# Designing a nanobody against an HPt domain-containing protein

The target is an HPt domain-containing protein from Gimesia, possibly a single domain of it: MSNSNTTNKAGQWHLIDGGRILDMAIGDTDFLAELIDLFLSIVPEQMCEISLAIERKDAATLAITAHGFKGTVANYTKAEPYLLLQELEDLGKSNRLQEASISYVELENEMQELISELNMFMAQVCH

The starting binder is a nanobody, numbered sequentially along its chain: EVQLVESGGGVVQPGGSLRLSCVASRITLGTYRMAWYRQTPGNQRDWLATILRTGSTYYADSVKGRFTVSRDNAKNTVYLQMNSLRPEDTALYYCRDILRNYWGQGTLVTVSS

Folding the sequences together gives this model.
């Protein structure tokens, strides 16, 4: 196969860092799939907890939850989902919940894109 | 390095209008969430308006109906149109790239007779 020693395209992912994610696996794609599945399984609960904290005007819970979820998301991306969680943490610390509700709308959208990329990444790497 | 530069501040009478501009270097503003804030001495910066990447806009209750945020991607500029100005609008006005947390140096607006 003279034209294809299969070169991965730089920048093929908008959000995820495929190289970093592969490095986490240490060559074990079954282990990687388990990590990603675990992450995807906690996303709804984390998003719901952030949404409820904003609805209840609970700035302290918003800051704590956004901080923890940001740390988990950092394993997969430092792009918009991570930056939005950093903003939500800061808004919780400063009790700026009106701005937080705006950032949450954007986080919903960016999280769906992250989920889609991780699912495509698993399909590519594991099969 | 990113720089945000505000301009268009000045002295205006109550009821007057001003248009503030925020020009960015080293980034394309049309791909970022941008906001306007203002600050009086001894107080935290107050959020005024946000324009999302999509063009959707949001406003603080204190300025809704009087201020309008907009973006001109060809000029890499975000604007704050301020109408029906009041003495309490006197402040230093900042633009901000929210997600990357870049701030401008500010432009002063003084509303007085």
């Amino acid at each position: 196969m003279s034209n294809s020693n299969t070169t991965n395209k730089a920048g093929q992912w908008h959000l995820i860092d495929g190289g970093r994610i592969l490095d986490m696996a240490i060559g074990d794609t079954d282990f990687l799939a388990e990590l990603i599945d675990l992450f995807l399984s906690i996303v709804p609960e984390q998003m719901c907890e952030i949404s409820l904290a904003i609805e209840r005007k609970d700035a302290a819970t918003l800051a704590i939850t956004a901080h923890g979820f940001k740390g988990t998301v950092a394993n997969y991306t430092k792009a918009e989902p991570y930056l939005l969680l950093q903003e939500l943490e800061d808004l919780g610390k400063s009790n700026r919940l009106q701005e937080a509700s705006i950032s949450y709308v954007e986080l919903e959208n960016e999280m769906q894109e992250l989920i889609s990329e991780l699912n495509m990444f698993m399909a590519q790497v594991c099969h | 390095e990113v720089q945000l530069v505000e301009s268009g501040g000045g002295v205006v009478q109550p009821g007057g209008s001003l248009r503030l501009s925020c020009v960015a270097s080293r980034i394309t503003l049309g791909t970022y969430r941008m906001a306007w804030y203002r600050q009086t001495p001894g107080n935290q910066r107050d959020w005024l308006a946000t324009i999302l990447r999509t063009g959707s806009t949001y406003y603080a209750d204190s300025v809704k109906g009087r201020f309008t945020v907009s973006r001109d991607n060809a000029k890499n500029t975000v604007y704050l149109q301020m109408n029906s100005l009041r003495p309490e609008d006197t402040a230093l006005y900042y633009c901000r790239d929210i997600l990357r947390n870049y701030w401008g140096q500010g432009t002063l607006v003084t509303v007085s007779s």

All structures and outcomes here are computed predictions, not experimental measurements.

## Round 1

The mutation L99->A shortens a binder CDR3 leucine that rests against target L83 and L84. Predicted binding shows a large regression from the template, the best design so far and the basis for each round.

The variant has no reliable pose. Alanine is probably too short to cover this hydrophobic patch on the target's helical surface.

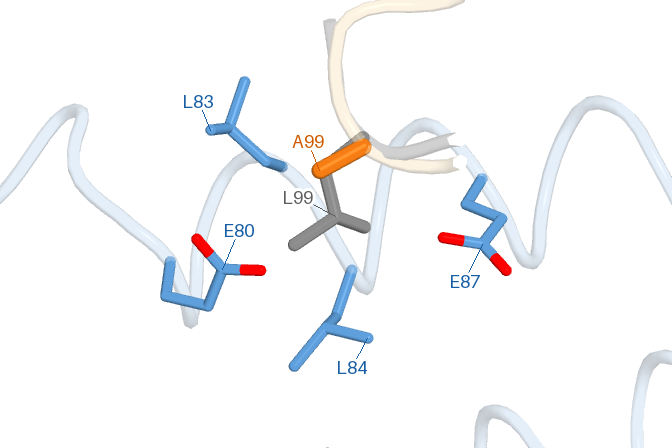
L99->A near target E80, L83, L84 and E87, with the old side chain gray, the new one orange and target residues blue. Throughout, dashed lines are the polar contacts of just the one model drawn; some don't hold up in repeat predictions, and the text doesn't count them.

## Round 2

R33->S, L52->H, R53->H and I98->V span the binder's CDRs. In the template, R33 packs against and hydrogen-bonds to target S103, L52 touches E106, R53 forms salt bridges with E80 and E110, and I98 lies against E87. With these mutations, predicted binding is far down.

No dependable pose emerges. Removing both arginines may weaken attraction to an acidic surface, but no individual mutation can be blamed.

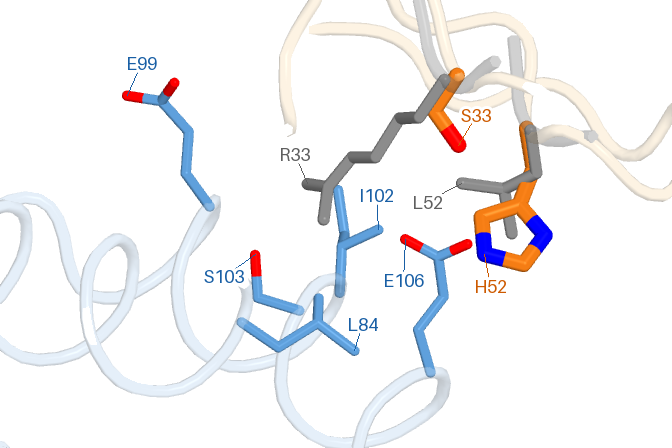
R33->S and L52->H, laid onto the template's pose, near target I102, S103 and E106.

## Round 3

R33->N alone replaces the CDR1 arginine that contacts target S103. Once it is made, the modelled interaction is undermined.

The binder's placement becomes uncertain. Asparagine can form hydrogen bonds but lacks arginine's reach and charge, which may matter in this template.

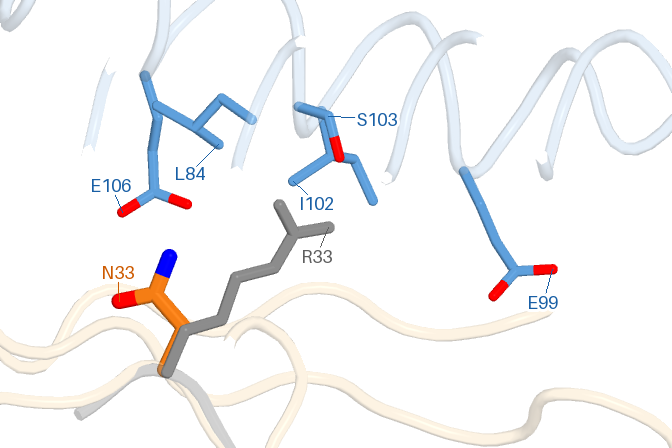
R33->N, laid onto the template's pose, near target I102, S103 and E106.

## Round 4

R33->W exchanges the same partner of target S103 for a large aromatic residue. Predicted affinity stands far below the template's.

Again the pose is unresolved. A rigid indole probably suits this polar spot poorly, and bulk does not appear to substitute for arginine.

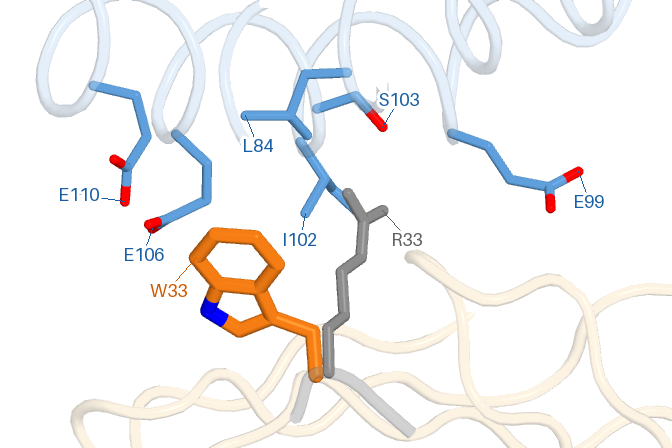
R33->W near target S103, E106 and E110.

## Round 5

Y32->R and R33->S alter CDR1, while T50->K and R53->K alter CDR2. Binder Y32 and T50 have no consistent target contact; R33 meets target S103, and R53 pairs with E80 and E110. The variant is predicted to outperform the template and replaces it.

Binder K50 packs against target I102, hydrogen-bonds to S103 and forms a salt bridge with E106. S33 also hydrogen-bonds to E106, K53 keeps only the E110 salt bridge, and R32 makes no lasting contact. K50 plausibly takes over the old arginine's role, which could explain why S33 is tolerated here, although the credit belongs to the set.

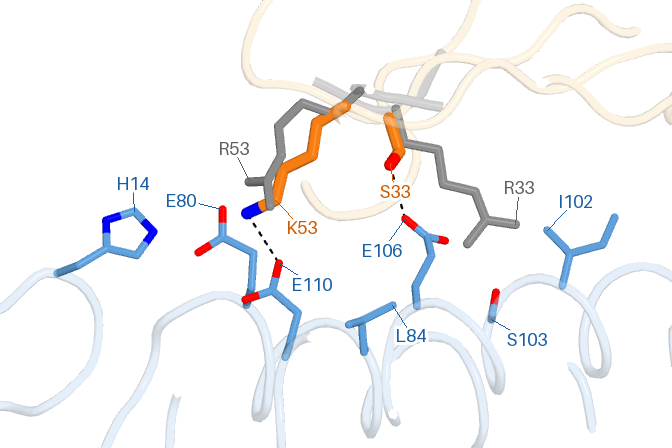
R33->S and R53->K near target E80, S103, E106 and E110.

## Round 6

The mutations are S33->M, Y58->H, L99->Y and R100->H. Binder S33 hydrogen-bonds to target E106, Y58 rests on I102, L99 covers L83 and L84, and R100 pairs with E80. Relative to the template, predicted affinity decreases sharply.

The complex cannot be modelled with confidence. Methionine lacks serine's hydroxyl and histidine is mostly uncharged, so polar contacts may be lost just as the hydrophobic ones are reshaped.

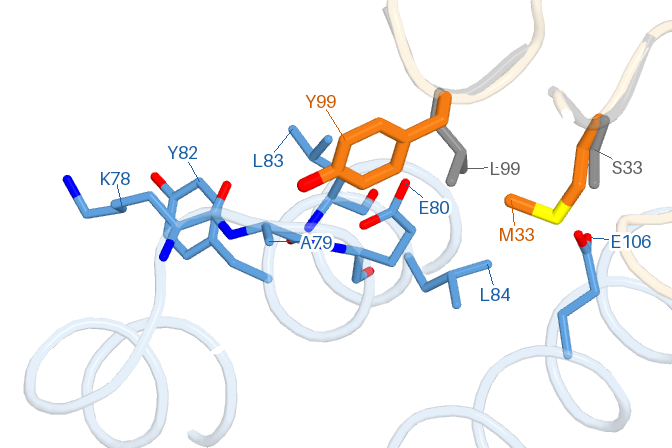
L99->Y and S33->M, laid onto the template's pose, near target E80, L83, L84 and E106.

## Round 7

S33->V, Y59->M, I98->N and R100->K are combined. Binder S33 bonds to target E106, Y59 grazes Q98, I98 lies against E87, and R100 pairs with E80. The prediction is a severe regression from the template.

No clear pose remains to inspect. Valine cannot reproduce serine's hydrogen bond, and lysine keeps arginine's charge but not its geometry; their separate effects are unknown.

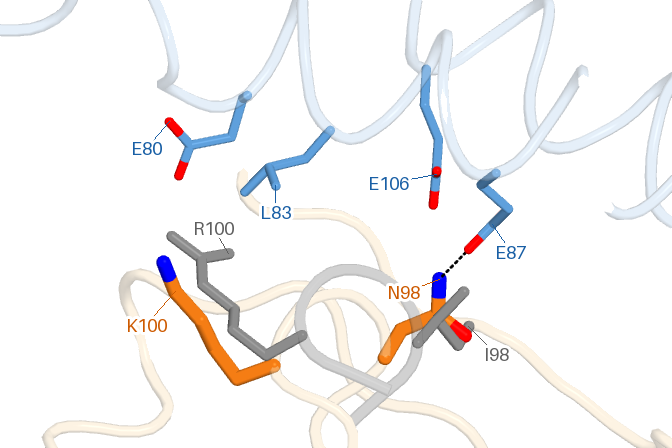
I98->N and R100->K near target E80, L83 and E87.

## Round 8

K53->R restores the original CDR2 residue where lysine forms a salt bridge with target E110. Computed binding is far down against the template.

Yet R53 keeps the E110 salt bridge and adds one to target E113. The contacts do not explain the loss, a reminder that an extra ion pair need not improve a design.

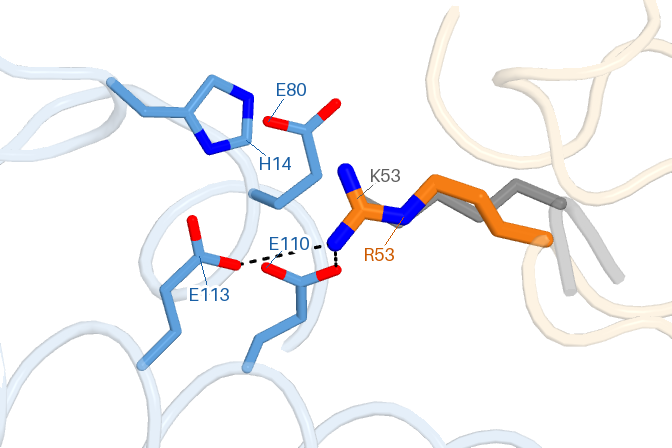
K53->R near target E80, E110 and E113.

## Round 9

S33->T and K50->R change the binder residues that hydrogen-bond or pair with target E106, K50 also touching I102 and S103. Alongside them, Y58->H and I98->L change residues lying against target I102 and E87. Once these are made, the modelled interaction is badly undermined.

The variant finds no convincing pose. Each substitution is fairly conservative, which suggests that shape matters here as well as chemical class.

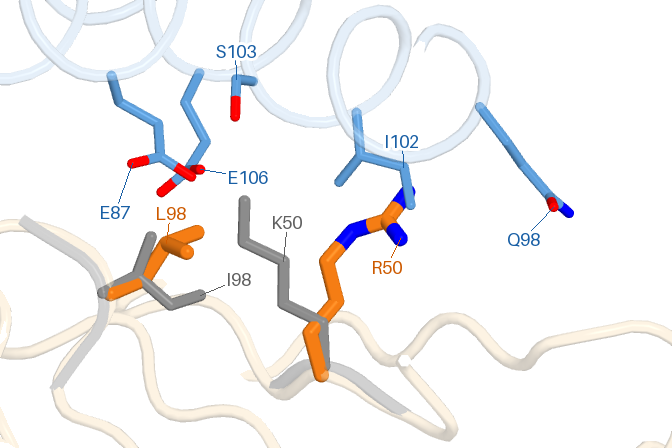
K50->R and I98->L, laid onto the template's pose, near target E87, I102, S103 and E106.

## Round 10

This round combines S33->T, L52->P, Y58->F and L99->Y. Binder S33 and L52 contact target E106, Y58 meets I102, and L99 meets L83 and L84. Expected affinity stands far below the template's.

The binding arrangement is uncertain. Proline could distort CDR2, or tyrosine could crowd the leucine patch, but neither is tested alone.

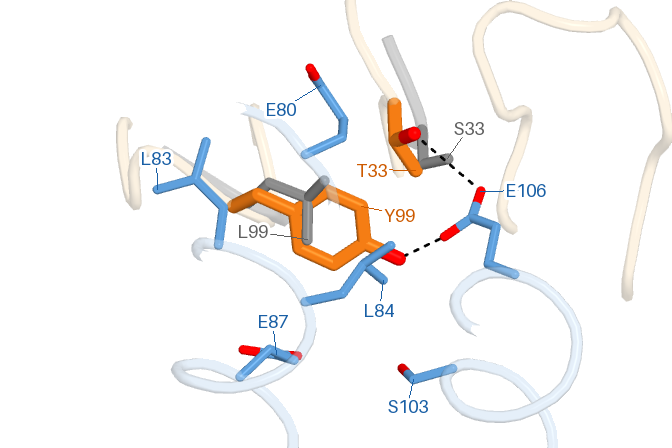
L99->Y and S33->T near target L83, L84 and E106.

## Round 11

L52->V trims the CDR2 leucine lying against target E106. The binder is predicted to outperform the template, and V52 is carried forward.

Valine retains the same contact, so the pairing alone does not account for the gain. A smaller, less flexible side chain may fit more easily beside a glutamate already engaged by binder S33 and K50.

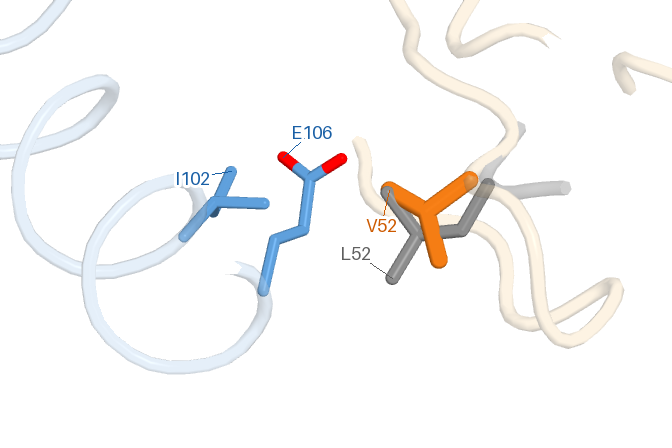
L52->V near target I102 and E106.

## Round 12

I98->T introduces a hydroxyl where a CDR3 isoleucine presses against target E87. With the template as reference, predicted affinity increases, and this variant becomes the new template.

T98 only brushes E87, while binder framework residue Y37 gains packing against target E99. Withdrawing a hydrophobic group from a carboxylate may be favorable and may let the binder settle differently.

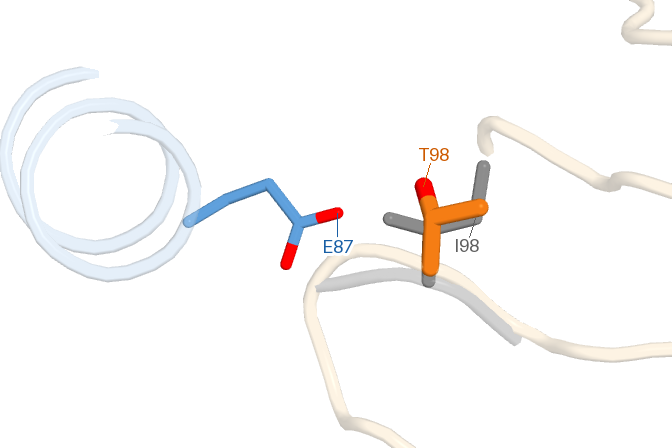
I98->T beside target E87.

## Round 13

K53->H replaces the binder lysine paired with target E110. The computed result is a regression from the template.

H53 forms a hydrogen bond to E110 in place of the salt bridge. Weaker charge attraction is a likely cause, though the arginine result in round 8 shows that charge alone is not enough.

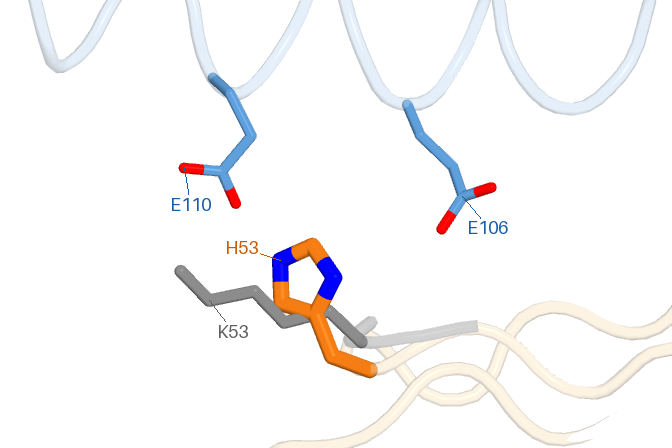
K53->H near target E106 and E110.

## Round 14

K50->N shortens the CDR2 residue that contacts target I102, S103 and E106. Predicted binding is down against the template.

N50 still packs against I102 but loses the S103 hydrogen bond and the E106 salt bridge. This single mutation suggests that lysine's long reach and charged tip both contribute.

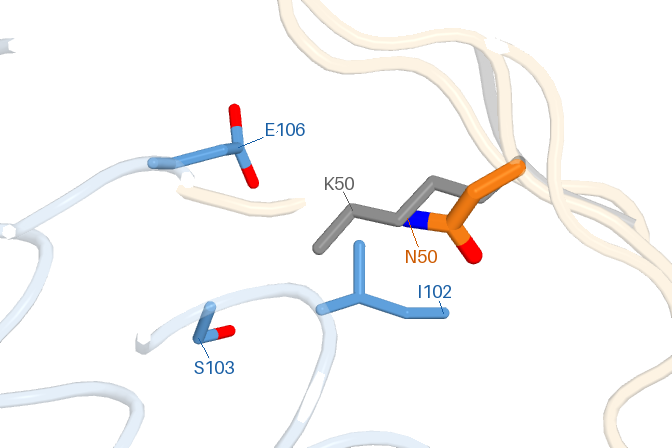
K50->N near target I102, S103 and E106.

## Round 15

L99->I moves the branch point of the binder side chain covering target L83 and L84. Once it is made, the modelled interaction is preserved at about the template's level, and L99 stays.

I99 contacts both leucines and also target E80. Compared with alanine in round 1, this suggests that the patch needs sufficient aliphatic bulk but accepts either shape.

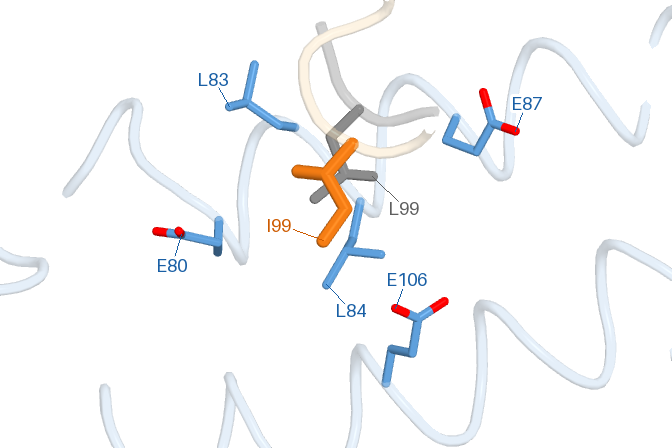
L99->I near target E80, L83 and L84.

## Round 16

R96->N removes the charge from the binder CDR3 residue that forms a salt bridge with target E87. Predicted affinity stands below the template's.

N96 has no persistent target contact. Target E87 instead gains a salt bridge from binder K50, a hydrogen bond from T98 and packing from L99. Meanwhile, binder Y37 loses its packing against target E99, and binder R45 loses its backbone hydrogen bond to the target's own R96. The replaced arginine thus appears to help position the whole interface.

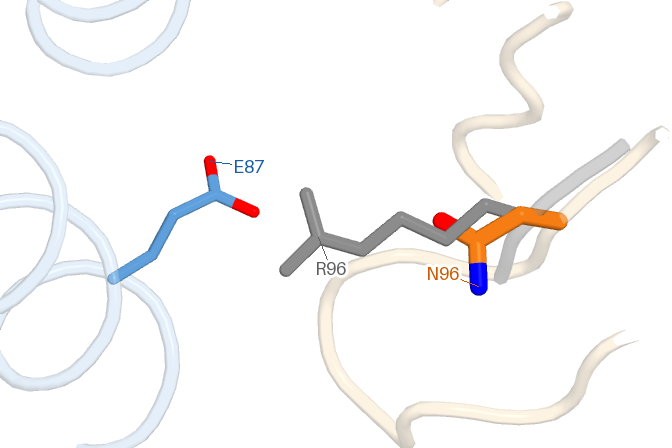
Binder R96->N beside target E87.

## Round 17

L99->R puts a charged residue where the binder's leucine covers target L83 and L84. The variant is predicted to underperform the template.

R99 still packs against both leucines and forms salt bridges with target E80, E87 and E106. Binder K50 also pairs with E87, but binder R96 no longer does. The new charge probably competes with an established salt bridge and suits the hydrophobic patch less well.

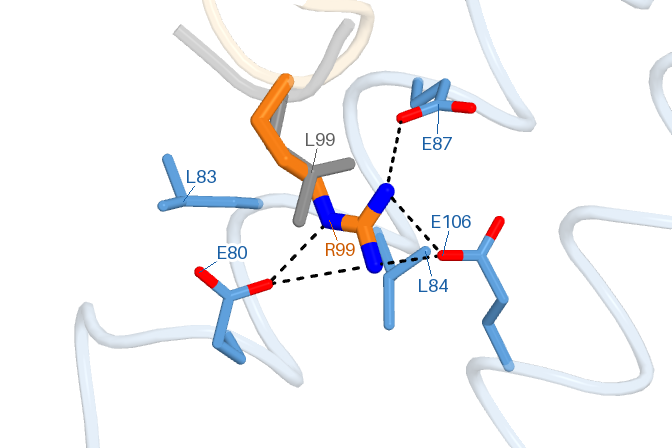
L99->R near target E80, L83, L84, E87 and E106.

## Round 18

S33->T accompanies the CDR3 mutations R96->G, T98->I and R100->K. Binder S33 bonds to target E106, binder R96 pairs with E87, T98 skims E87, and R100 pairs with E80. Against the template, computed affinity decreases greatly.

No trustworthy pose is obtained. Losing binder R96 and reversing round 12 are both plausible contributors, given the earlier single mutations at those positions.

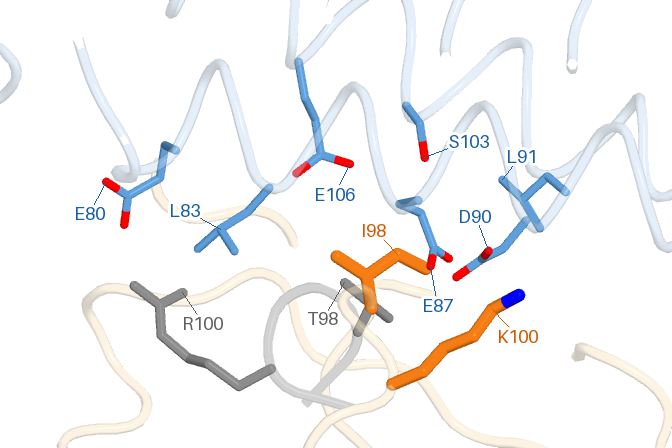
R100->K and T98->I, laid onto the template's pose, near target E80, L83 and E87.

## Round 19

The mutations are S33->Y, V52->N, K53->N and R96->N. Binder S33 and V52 contact target E106, while binder K53 and R96 pair with target E110 and E87, respectively. Predicted binding shows a large regression from the template.

The pose is again uncertain. R96->N is unfavorable by itself, and removing another positive charge while enlarging residue 33 may compound the loss.

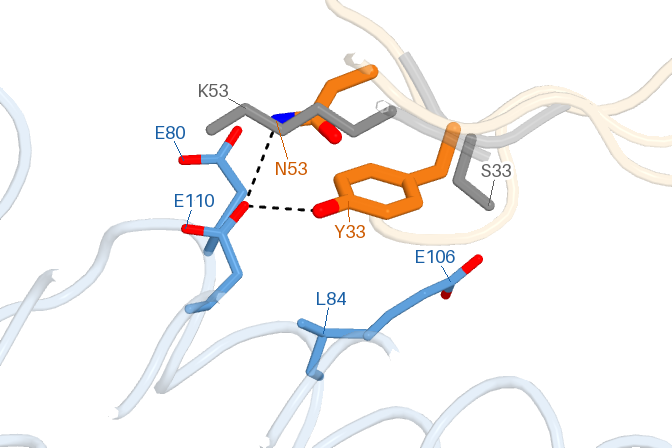
S33->Y and K53->N near target E80, E106 and E110.

## What the predictions favor

The best design is the template from round 12: EVQLVESGGGVVQPGGSLRLSCVASRITLGTRSMAWYRQTPGNQRDWLAKIVKTGSTYYADSVKGRFTVSRDNAKNTVYLQMNSLRPEDTALYYCRDTLRNYWGQGTLVTVSS

It carries Y32->R, R33->S, T50->K, L52->V, R53->K and I98->T. Its interface is modelled with confidence, and its predicted binding is far better than that of the starting design.

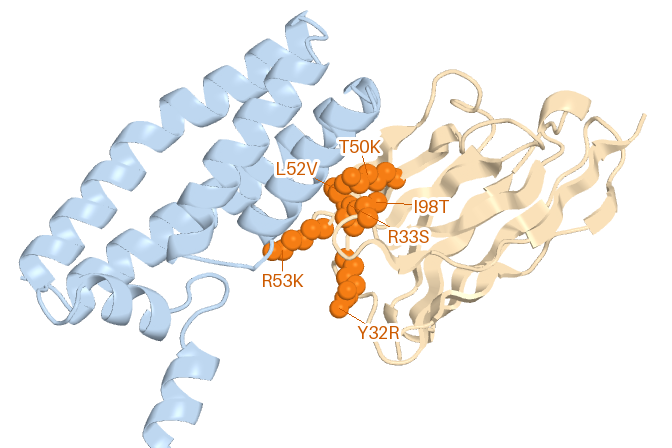
The whole final complex, with the target pale blue, the binder pale orange and side chains that differ from the start as orange spheres.

The predictions favor well-placed positive charges along the target's acidic helical face: binder K50 at target E106, K53 at E110 and binder R96 at E87. Binder R100 pairs with target E80, although it is never changed alone. Target L83 and L84 call for leucine or isoleucine at binder position 99.

Beside the glutamates, compact residues are preferred: binder V52 at target E106 and T98 near E87, with S33 hydrogen-bonding to E106 when K50 is present. Binder Y58 and framework W47 cover target I102, W47 also meets Q98 and E99, Y37 engages E99, and R45 makes a backbone hydrogen bond with target R96. These contacts persist in the best design, but their individual value is untested.

The predictions argue against alanine or arginine at binder position 99, arginine or histidine in place of K53, and asparagine at 50 or 96. Bulky replacements at 33 appear only in poorer designs. Above all, they discourage adding salt bridges for their own sake, since variants that gain them can still be predicted to bind more weakly.